Side-chain replacements in a nanobody against restriction endonuclease subunit S

Target, bacterial restriction endonuclease subunit S: MLRLKDICQLTDGEKRNGKGICLDAKFLRGKSSETIIEKGRFVYAGDNIILVDGENSGEVFSIPQDGYMGSTFKQLWLSSVMWKPYILAFILFYKEALRNSKRGAAIPHLNKDLFYKLPIGIPPLSEQQRITCQINNLFQLIK

Starting nanobody (both chains numbered sequentially): EVQLVESGGGLVQAGGSLRLSCVASGIFFYFFQMAWYRQPPGNERDWVATIYGDSTNYADSVKGRFTVSRDNAKNTLYLQMNSLEPEDTATYYCWDQFDNIWGQGTLVTVSS

A model of the two together, with the target as the first chain:
């Protein structure tokens, strides 16, 4: 049994100056146009980022293009020792648990210490794939 | 292992439409992102559109003209391209978040 801290890391991205696209949650969800800003925490296309503040804390995005991640995000590094979709499916379950917590309902926040301590199993690859598919099917049904 | 195969490219006149398809050899995951990118001749690869669950997002240059969608039962990602302009000429690539892999590309040429 591993803990999430053994297979992923929450980091702040690279502090940088210069023009870049603002990659906040509104933009990433298609609810705003592209905006250029002059500094911030830089991330690269293909990086993963995770929301740590707000109603959807725990939501993971892949960065579509280089730019500055919004202040409500942390960069999410994932170890290659496990199948990436399985790790992301597990985080999705945690996101839903956090979202359903009445104690955090007003302003939910991803607590880094609790997140890192979450136990994660390391079943054989075939079982990781099966579990991920079941999670995927479940969320398609309840959306 | 996992492969993405784009199709549907071709030669079209400005103002025309094309629908691109990307078929995955693996299982689509509703909760993961997939995206379209394009590489114009002699230029860098540019982001075009992303789909994540029911959410879609577009580069400003294609917003209102292009629509991304997917059919999870067929493991297929689509890009409907309308009101095509010569600057839309590029090789279009499908991308998938969970393996961070690219398809082979499909060429779209828009003539004036």
């Amino acid at each position: 049994m591993l803990r999430l801290k053994d297979i992923c890391q929450l980091t702040d991205g690279e502090k940088r100056n210069g023009k870049g696209i603002c990659l906040d949650a509104k933009f990433l969800r298609g609810k705003s146009s592209e905006t250029i800003i002059e500094k911030g925490r830089f991330v690269y296309a293909g990086d993963n980022i995770i929301l740590v503040d707000g109603e959807n804390s725990g939501e993971v995005f892949s960065i579509p293009q280089d730019g500055y991640m919004g202040s409500t995000f942390k960069q999410l590094w994932l170890s290659s020792v496990m199948w990436k979709p399985y790790i992301l499916a597990f985080i999705l379950f945690y996101k839903e648990a956090l979202r359903n917590s009445k104690r955090g309902a007003a302003i939910p926040h991803l607590n880094k210490d609790l997140f890192y301590k979450l136990p994660i199993g390391i079943p054989p690859l075939s079982e990781q794939q099966r579990i991920t598919c079941q999670i995927n099917n479940l969320f398609q049904l309840i959306k | 292992e996992v492969q993405l195969v784009e199709s549907g490219g071709g030669l079209v006149q400005a103002g025309g439409s094309l629908r691109l398809s990307c078929v995955a050899s693996g299982i689509f995951f509703y909760f993961f992102q997939m995206a379209w990118y394009r590489q114009p001749p002699g230029n860098e690869r540019d982001w075009v559109a992303t789909i994540y669950g029911d959410s879609t997002n577009y580069a400003d240059s294609v917003k209102g003209r292009f629509t991304v969608s997917r059919d999870n039962a067929k493991n297929t990602l689509y890009l409907q391209m309308n009101s095509l302009e010569p600057e839309d000429t590029a090789t279009y690539y499908c991308w998938d978040q969970f393996d961070n892999i690219w398809g082979q590309g499909t060429l779209v040429t828009v003539s004036s």

All structures and binding effects described here were computed, and none was measured.

1. Consider Y30H/D54N/N57F. Relative to the starting design, predicted affinity fell sharply. No reliable binding pose emerged. Originally, Y30 had packed against target Q140 and K143, D54 had formed a salt bridge with K143, and N57 had hydrogen-bonded to the backbone of target F27. Disturbing any of these could have contributed.

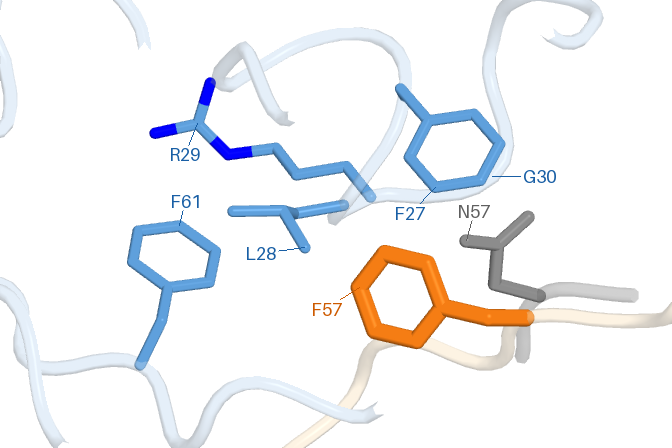
N57F near target F27, R29 and G30, with the old side chain gray, the new one orange and target residues blue. Throughout, dashed lines are the polar contacts of just the one model drawn; the text goes by what most predictions agree on, which may be fewer bonds.

2. The F31Y/N100K variant brought no predicted gain or loss. In CDR1, Y31 kept target L92 and reached F139 but gave up A89, I135 and N136. In CDR3, K100 touched target G46, where asparagine had made no lasting contact. The starting design stayed.

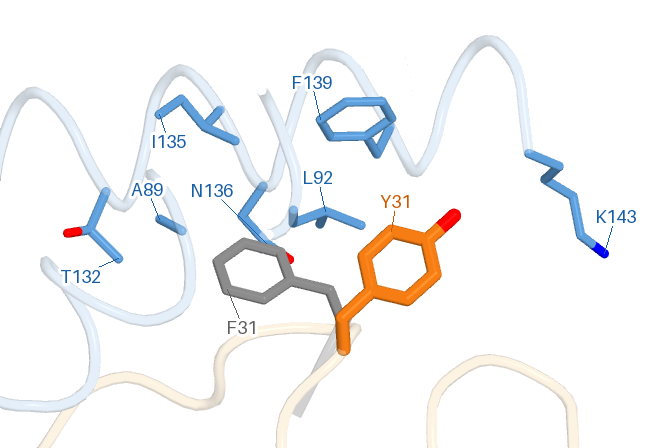
F31Y among target A89, L92, I135 and F139.

3. With F28M/F29R, modelled binding appeared greatly diminished. The complex could not be placed reliably. F28 had only grazed the target, whereas F29 had rested on target W83, T132, C133 and N136, so putting a charge on that uncharged patch was the likelier cause.

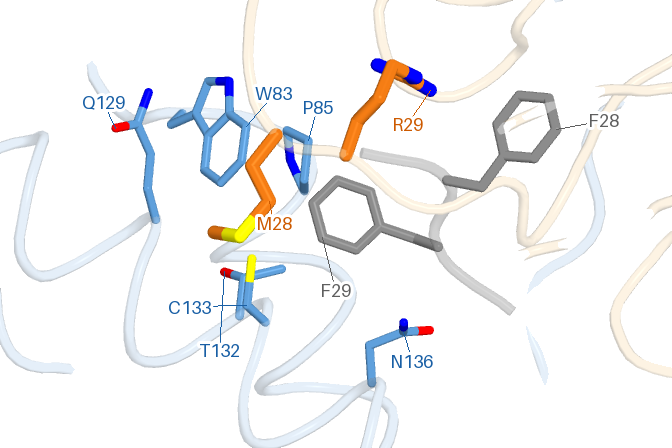
F28M/F29R laid onto the earlier pose, near target W83, C133 and N136.

4. The F31V/N57W variant was predicted to bind far worse. Again the pose was uncertain. Valine may have been too short to span target A89, L92 and I135, or tryptophan too bulky for the CDR2 site beside target F27 and G30.

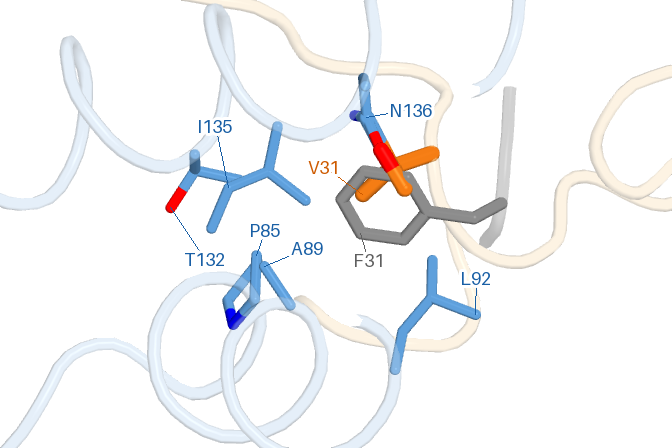
F31V near target A89, L92 and I135.

5. Consider Q97P/D99Q. Predicted affinity rose substantially, and this became the working design. P97 still lay against target S62, although the hydrogen bond to target N48 was gone. Q99 packed on target W83 and P85, where aspartate had scarcely reached W83, and binder F31 gained target F139. Proline may have stiffened CDR3, and neutral glutamine probably suited the nonpolar rings better, but their contributions were not separated.

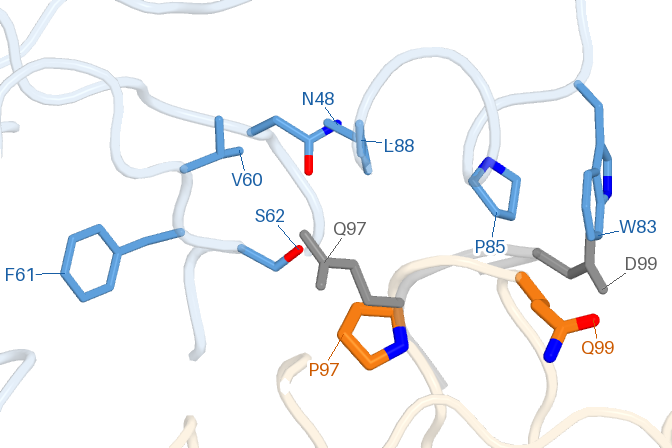
Q97P/D99Q beside target S62, W83 and P85.

6. The F31Y/Q33P/F98V variant was a predicted step down and was dropped. P33, lacking a hydrogen-bond donor, could not keep the bond to the backbone of target S62. Y31 lost target N136, and binder D54 lost its salt bridge to target K143. V98 added target P85 to its L88 contact, evidently without compensating.

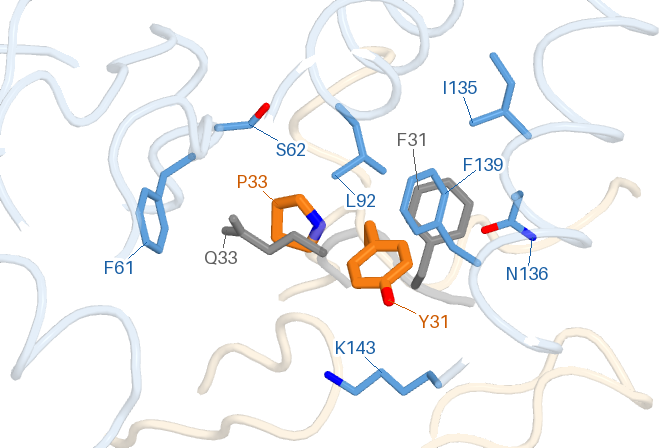
F31Y/Q33P near target S62, L92 and F139.

7. With Y52R/F98V/N100K, computed binding appeared enhanced, and all three entered the working design. In CDR2, R52 preserved tyrosine's packing on target E59 and F61 and its bond to the V60 backbone, while adding a salt bridge to E59. V98 touched target K84 and P85 as well as L88, and K100 hydrogen-bonded to the backbone of target G46. The new charge pair was a plausible contributor, though untested alone.

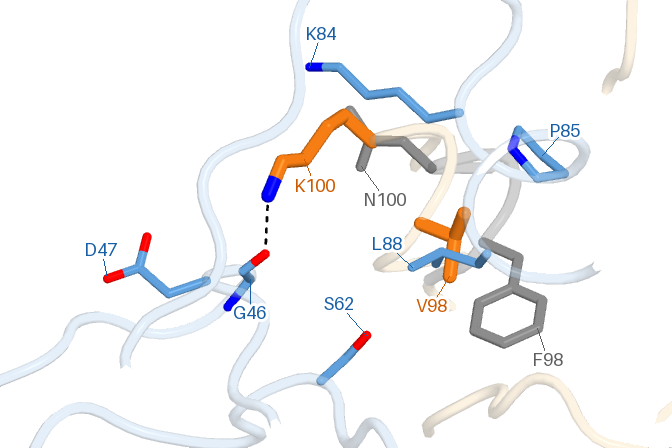
F98V/N100K near target G46, K84, P85 and L88.

8. The Y58L/V98A/K100R variant was predicted to bind about as well, and was not kept. Position 58 had hardly engaged the target. Alanine surrendered most of valine's packing, while R100 added a salt bridge to target D47, so the changes may have cancelled.

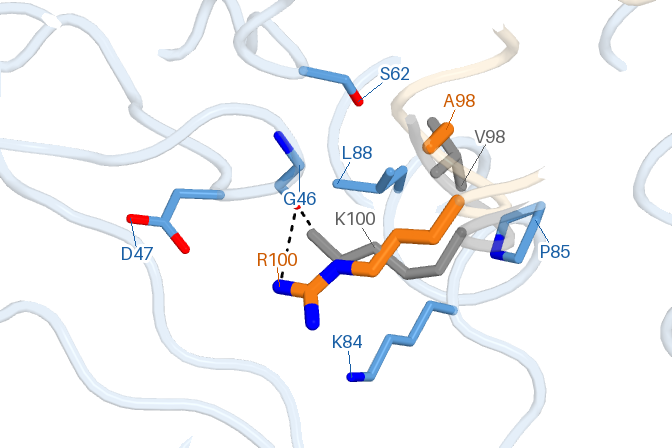
V98A/K100R near target G46, D47 and L88.

9. Consider F29N/F32L/P97Y. Predicted affinity dropped steeply. No dependable pose remained to inspect. The replacements removed two CDR1 rings, one from target W83 and C133 and the other from P85, L88 and A89, and put a bulky ring where proline had met target S62. Each could have been costly.

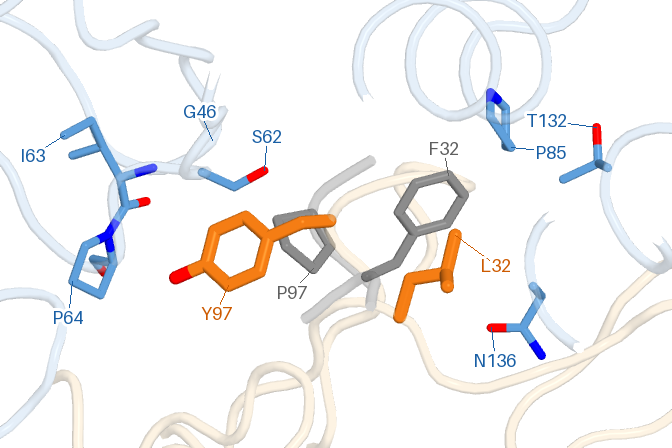
P97Y/F32L laid onto the earlier pose, near target S62, P64 and P85.

10. The F31Y/Q33S variant came out level in predicted binding, leaving the working design unchanged. Serine kept the hydrogen bond to the backbone of target S62, so glutamine's length seemed unnecessary. Y31 again held only target L92 and F139.

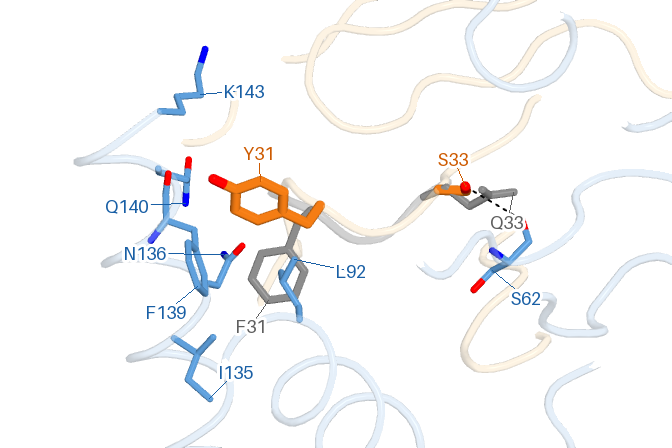
F31Y/Q33S near target S62, L92 and F139.

11. With F28I/F31Y, modelled binding appeared unaffected, and neither was adopted. I28 bonded to target N136 through its backbone, which needs no particular side chain. As Y31 withdrew from target A89, binder F29 shifted from target W83 and C133 onto A89 and L92, perhaps making up the loss.

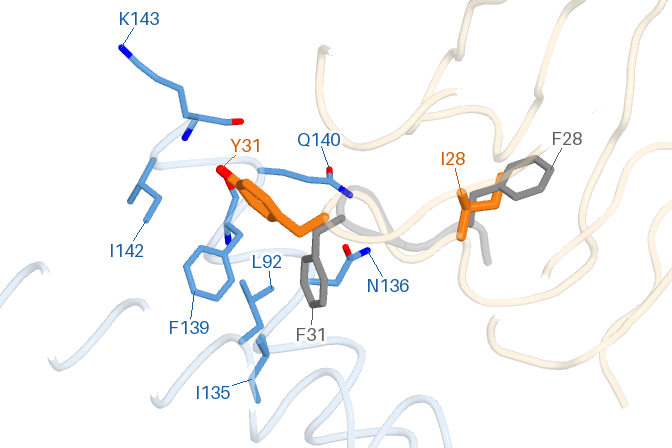
F31Y/F28I near target L92, N136 and F139.

12. The F32W/R52K/D54S variant was expected to bind about equally well, and was set aside. W32 covered the same target P85, L88 and A89 as phenylalanine, and K52 retained the salt bridge to target E59. S54 gave up the bridge to target K143, suggesting that this pair was dispensable.

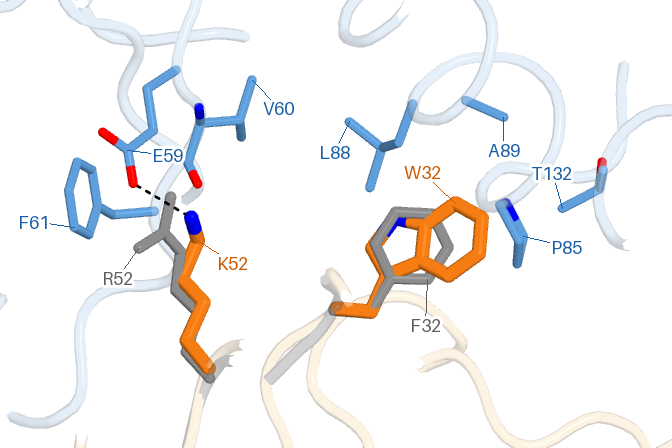
F32W/R52K near target E59, F61, P85 and L88.

13. Consider F28I/Q33S/S55G. Predicted affinity rose, making this the working design. All three new residues only brushed the target, and the bonds from positions 33 and 55 to the backbones of target S62 and R29 disappeared. Elsewhere, binder T50 gained target P64, N57 packed on target F27, and K63 hydrogen-bonded to target S33. Smaller side chains may have let the nanobody settle differently, but the contacts did not clearly explain the gain.

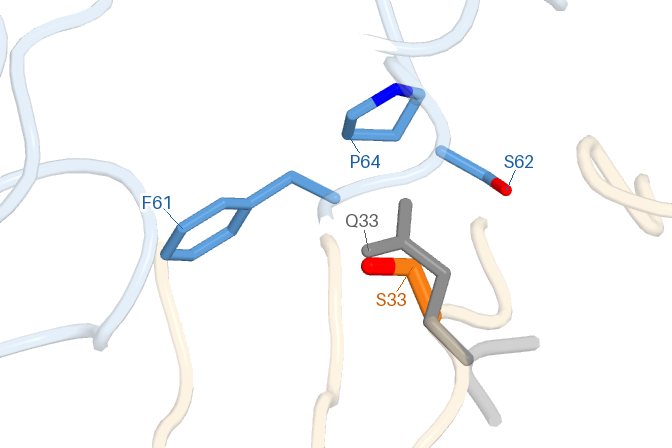
Q33S beside target F61, S62 and P64.

14. The Y30N/K100R variant offered no predicted advantage or penalty, and was not retained. N30 kept the backbone bond to target N136 and the contact with Q140, losing only K143, so the ring seemed optional. R100 stayed on target G46 and bonded to its backbone.

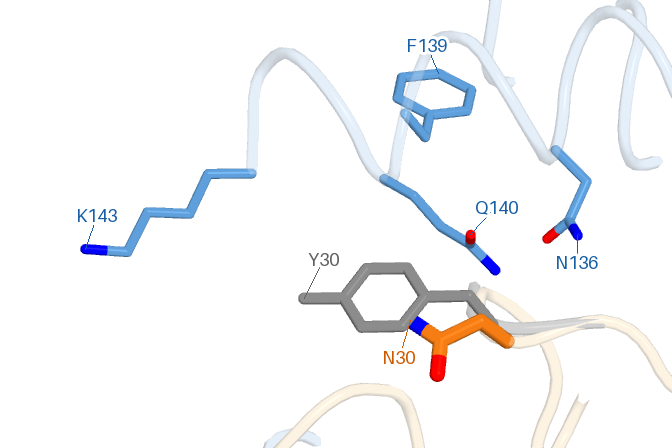
Y30N near target N136, Q140 and K143.

15. With T50Y/A59H/V98T, computed binding appeared essentially unchanged, and the working design stood. Y50 reached beyond target P64 to F27 and L28, while H59 remained peripheral. T98 traded packing on target L88 for a hydrogen bond to S62. The added contacts brought no net benefit.

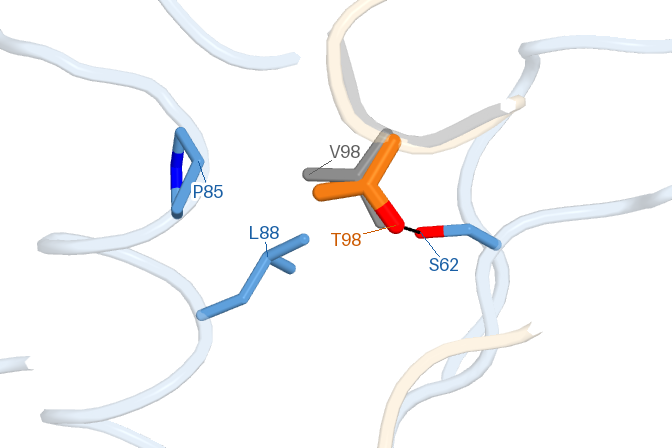
V98T beside target S62, P85 and L88.

16. The Y30L/R52P variant was predicted to bind worse and was discarded. L30 behaved much as asparagine had there, pointing to position 52 as the likelier cause. P52 touched target L28 and R29 but lost the E59 salt bridge, the V60 backbone bond and the packing on F61.

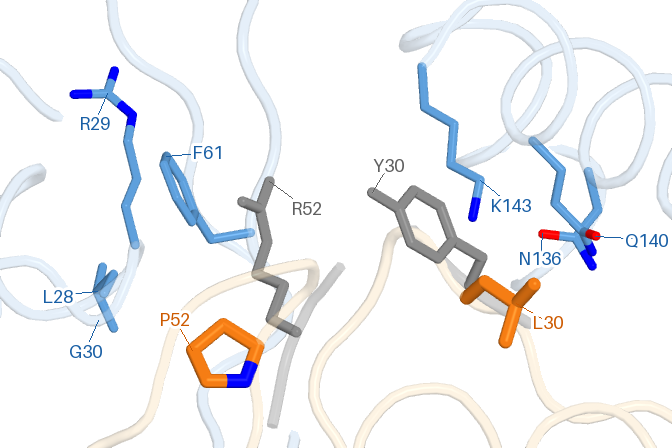
R52P/Y30L near target L28, R29, F61 and Q140.

17. Consider F29L/F32Y/N57K. Predicted affinity was much lower. The nanobody adopted a different pose, in which L29 and K57 made no lasting contact and Y32 had left target P85 and L88 for S62. With the whole binder displaced, no single replacement could be blamed.

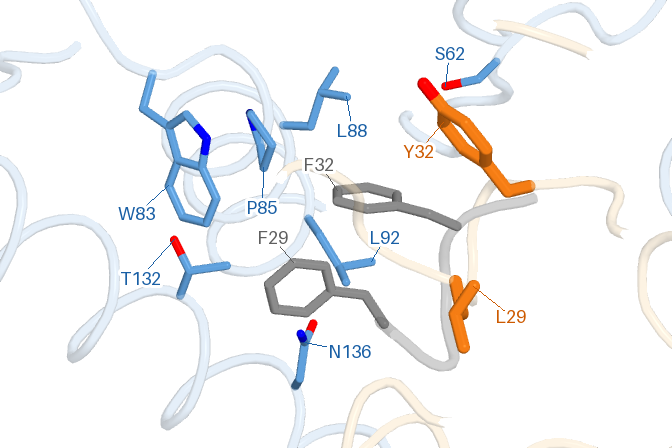
F29L/F32Y with target S62, W83, P85 and L88.

18. The F29V/Y30G/V98F variant lost predicted affinity and was dropped. V29 no longer held the target W83 patch, and G30 lost target N136, Q140 and K143. F98 spread onto target N48, L78 and K84, but that apparently could not offset the loosened CDR1.

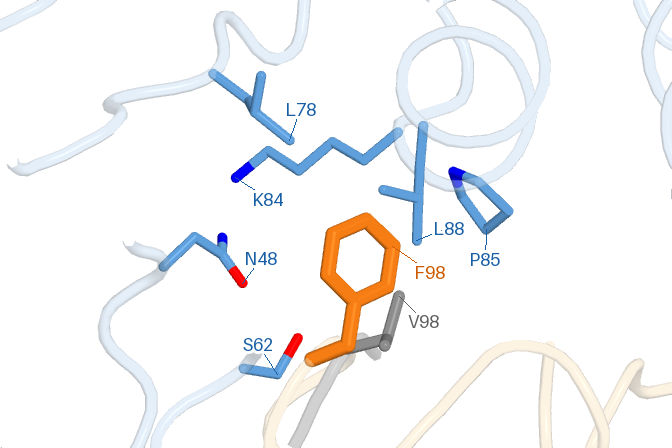
V98F among target N48, L78, K84, P85 and L88.

The best design was variant 13, predicted to bind far better than the start. It carried F28I/Q33S/Y52R/S55G/Q97P/F98V/D99Q/N100K.

Final sequence: EVQLVESGGGLVQAGGSLRLSCVASGIIFYFFSMAWYRQPPGNERDWVATIRGDGTNYADSVKGRFTVSRDNAKNTLYLQMNSLEPEDTATYYCWDPVQKIWGQGTLVTVSS

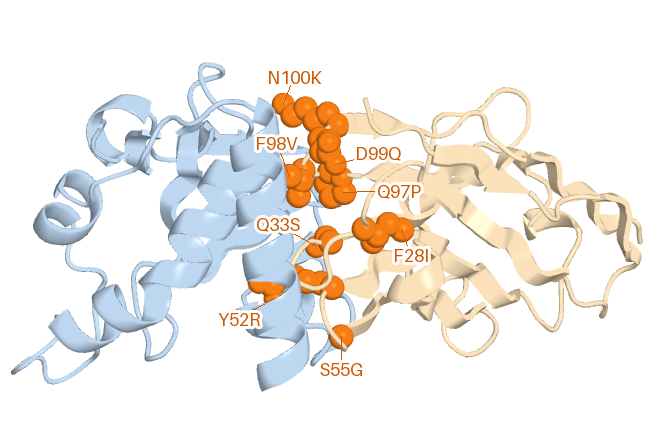
The final complex, target pale blue and binder pale orange, with side chains that differ from the start as orange spheres.

The predictions favored an aromatic CDR1 against the target's helices: F29 on W83 and C133, F31 on L92, I135 and F139, and F32 on P85 and L88. Tyrosine was tolerated at binder position 31 and tryptophan at 32. Every variant replacing F29 fared worse, as did every one replacing N57, the partner of the target F27 backbone, although these replacements always came with others.

In CDR2, they favored a long, basic side chain at 52, arginine or lysine, to meet target E59 and the V60 backbone. In CDR3, the preferred combination was P97 against target S62, valine at 98 and neutral glutamine at 99 beside P85, and a basic residue at 100 near G46. Small residues suited binder positions 33 and 55, while 28, 30 and 54 allowed some latitude. On this modelled evidence, avoid nonaromatic residues at 29, 31 and 32, large ones at 57, and proline at 33 or 52.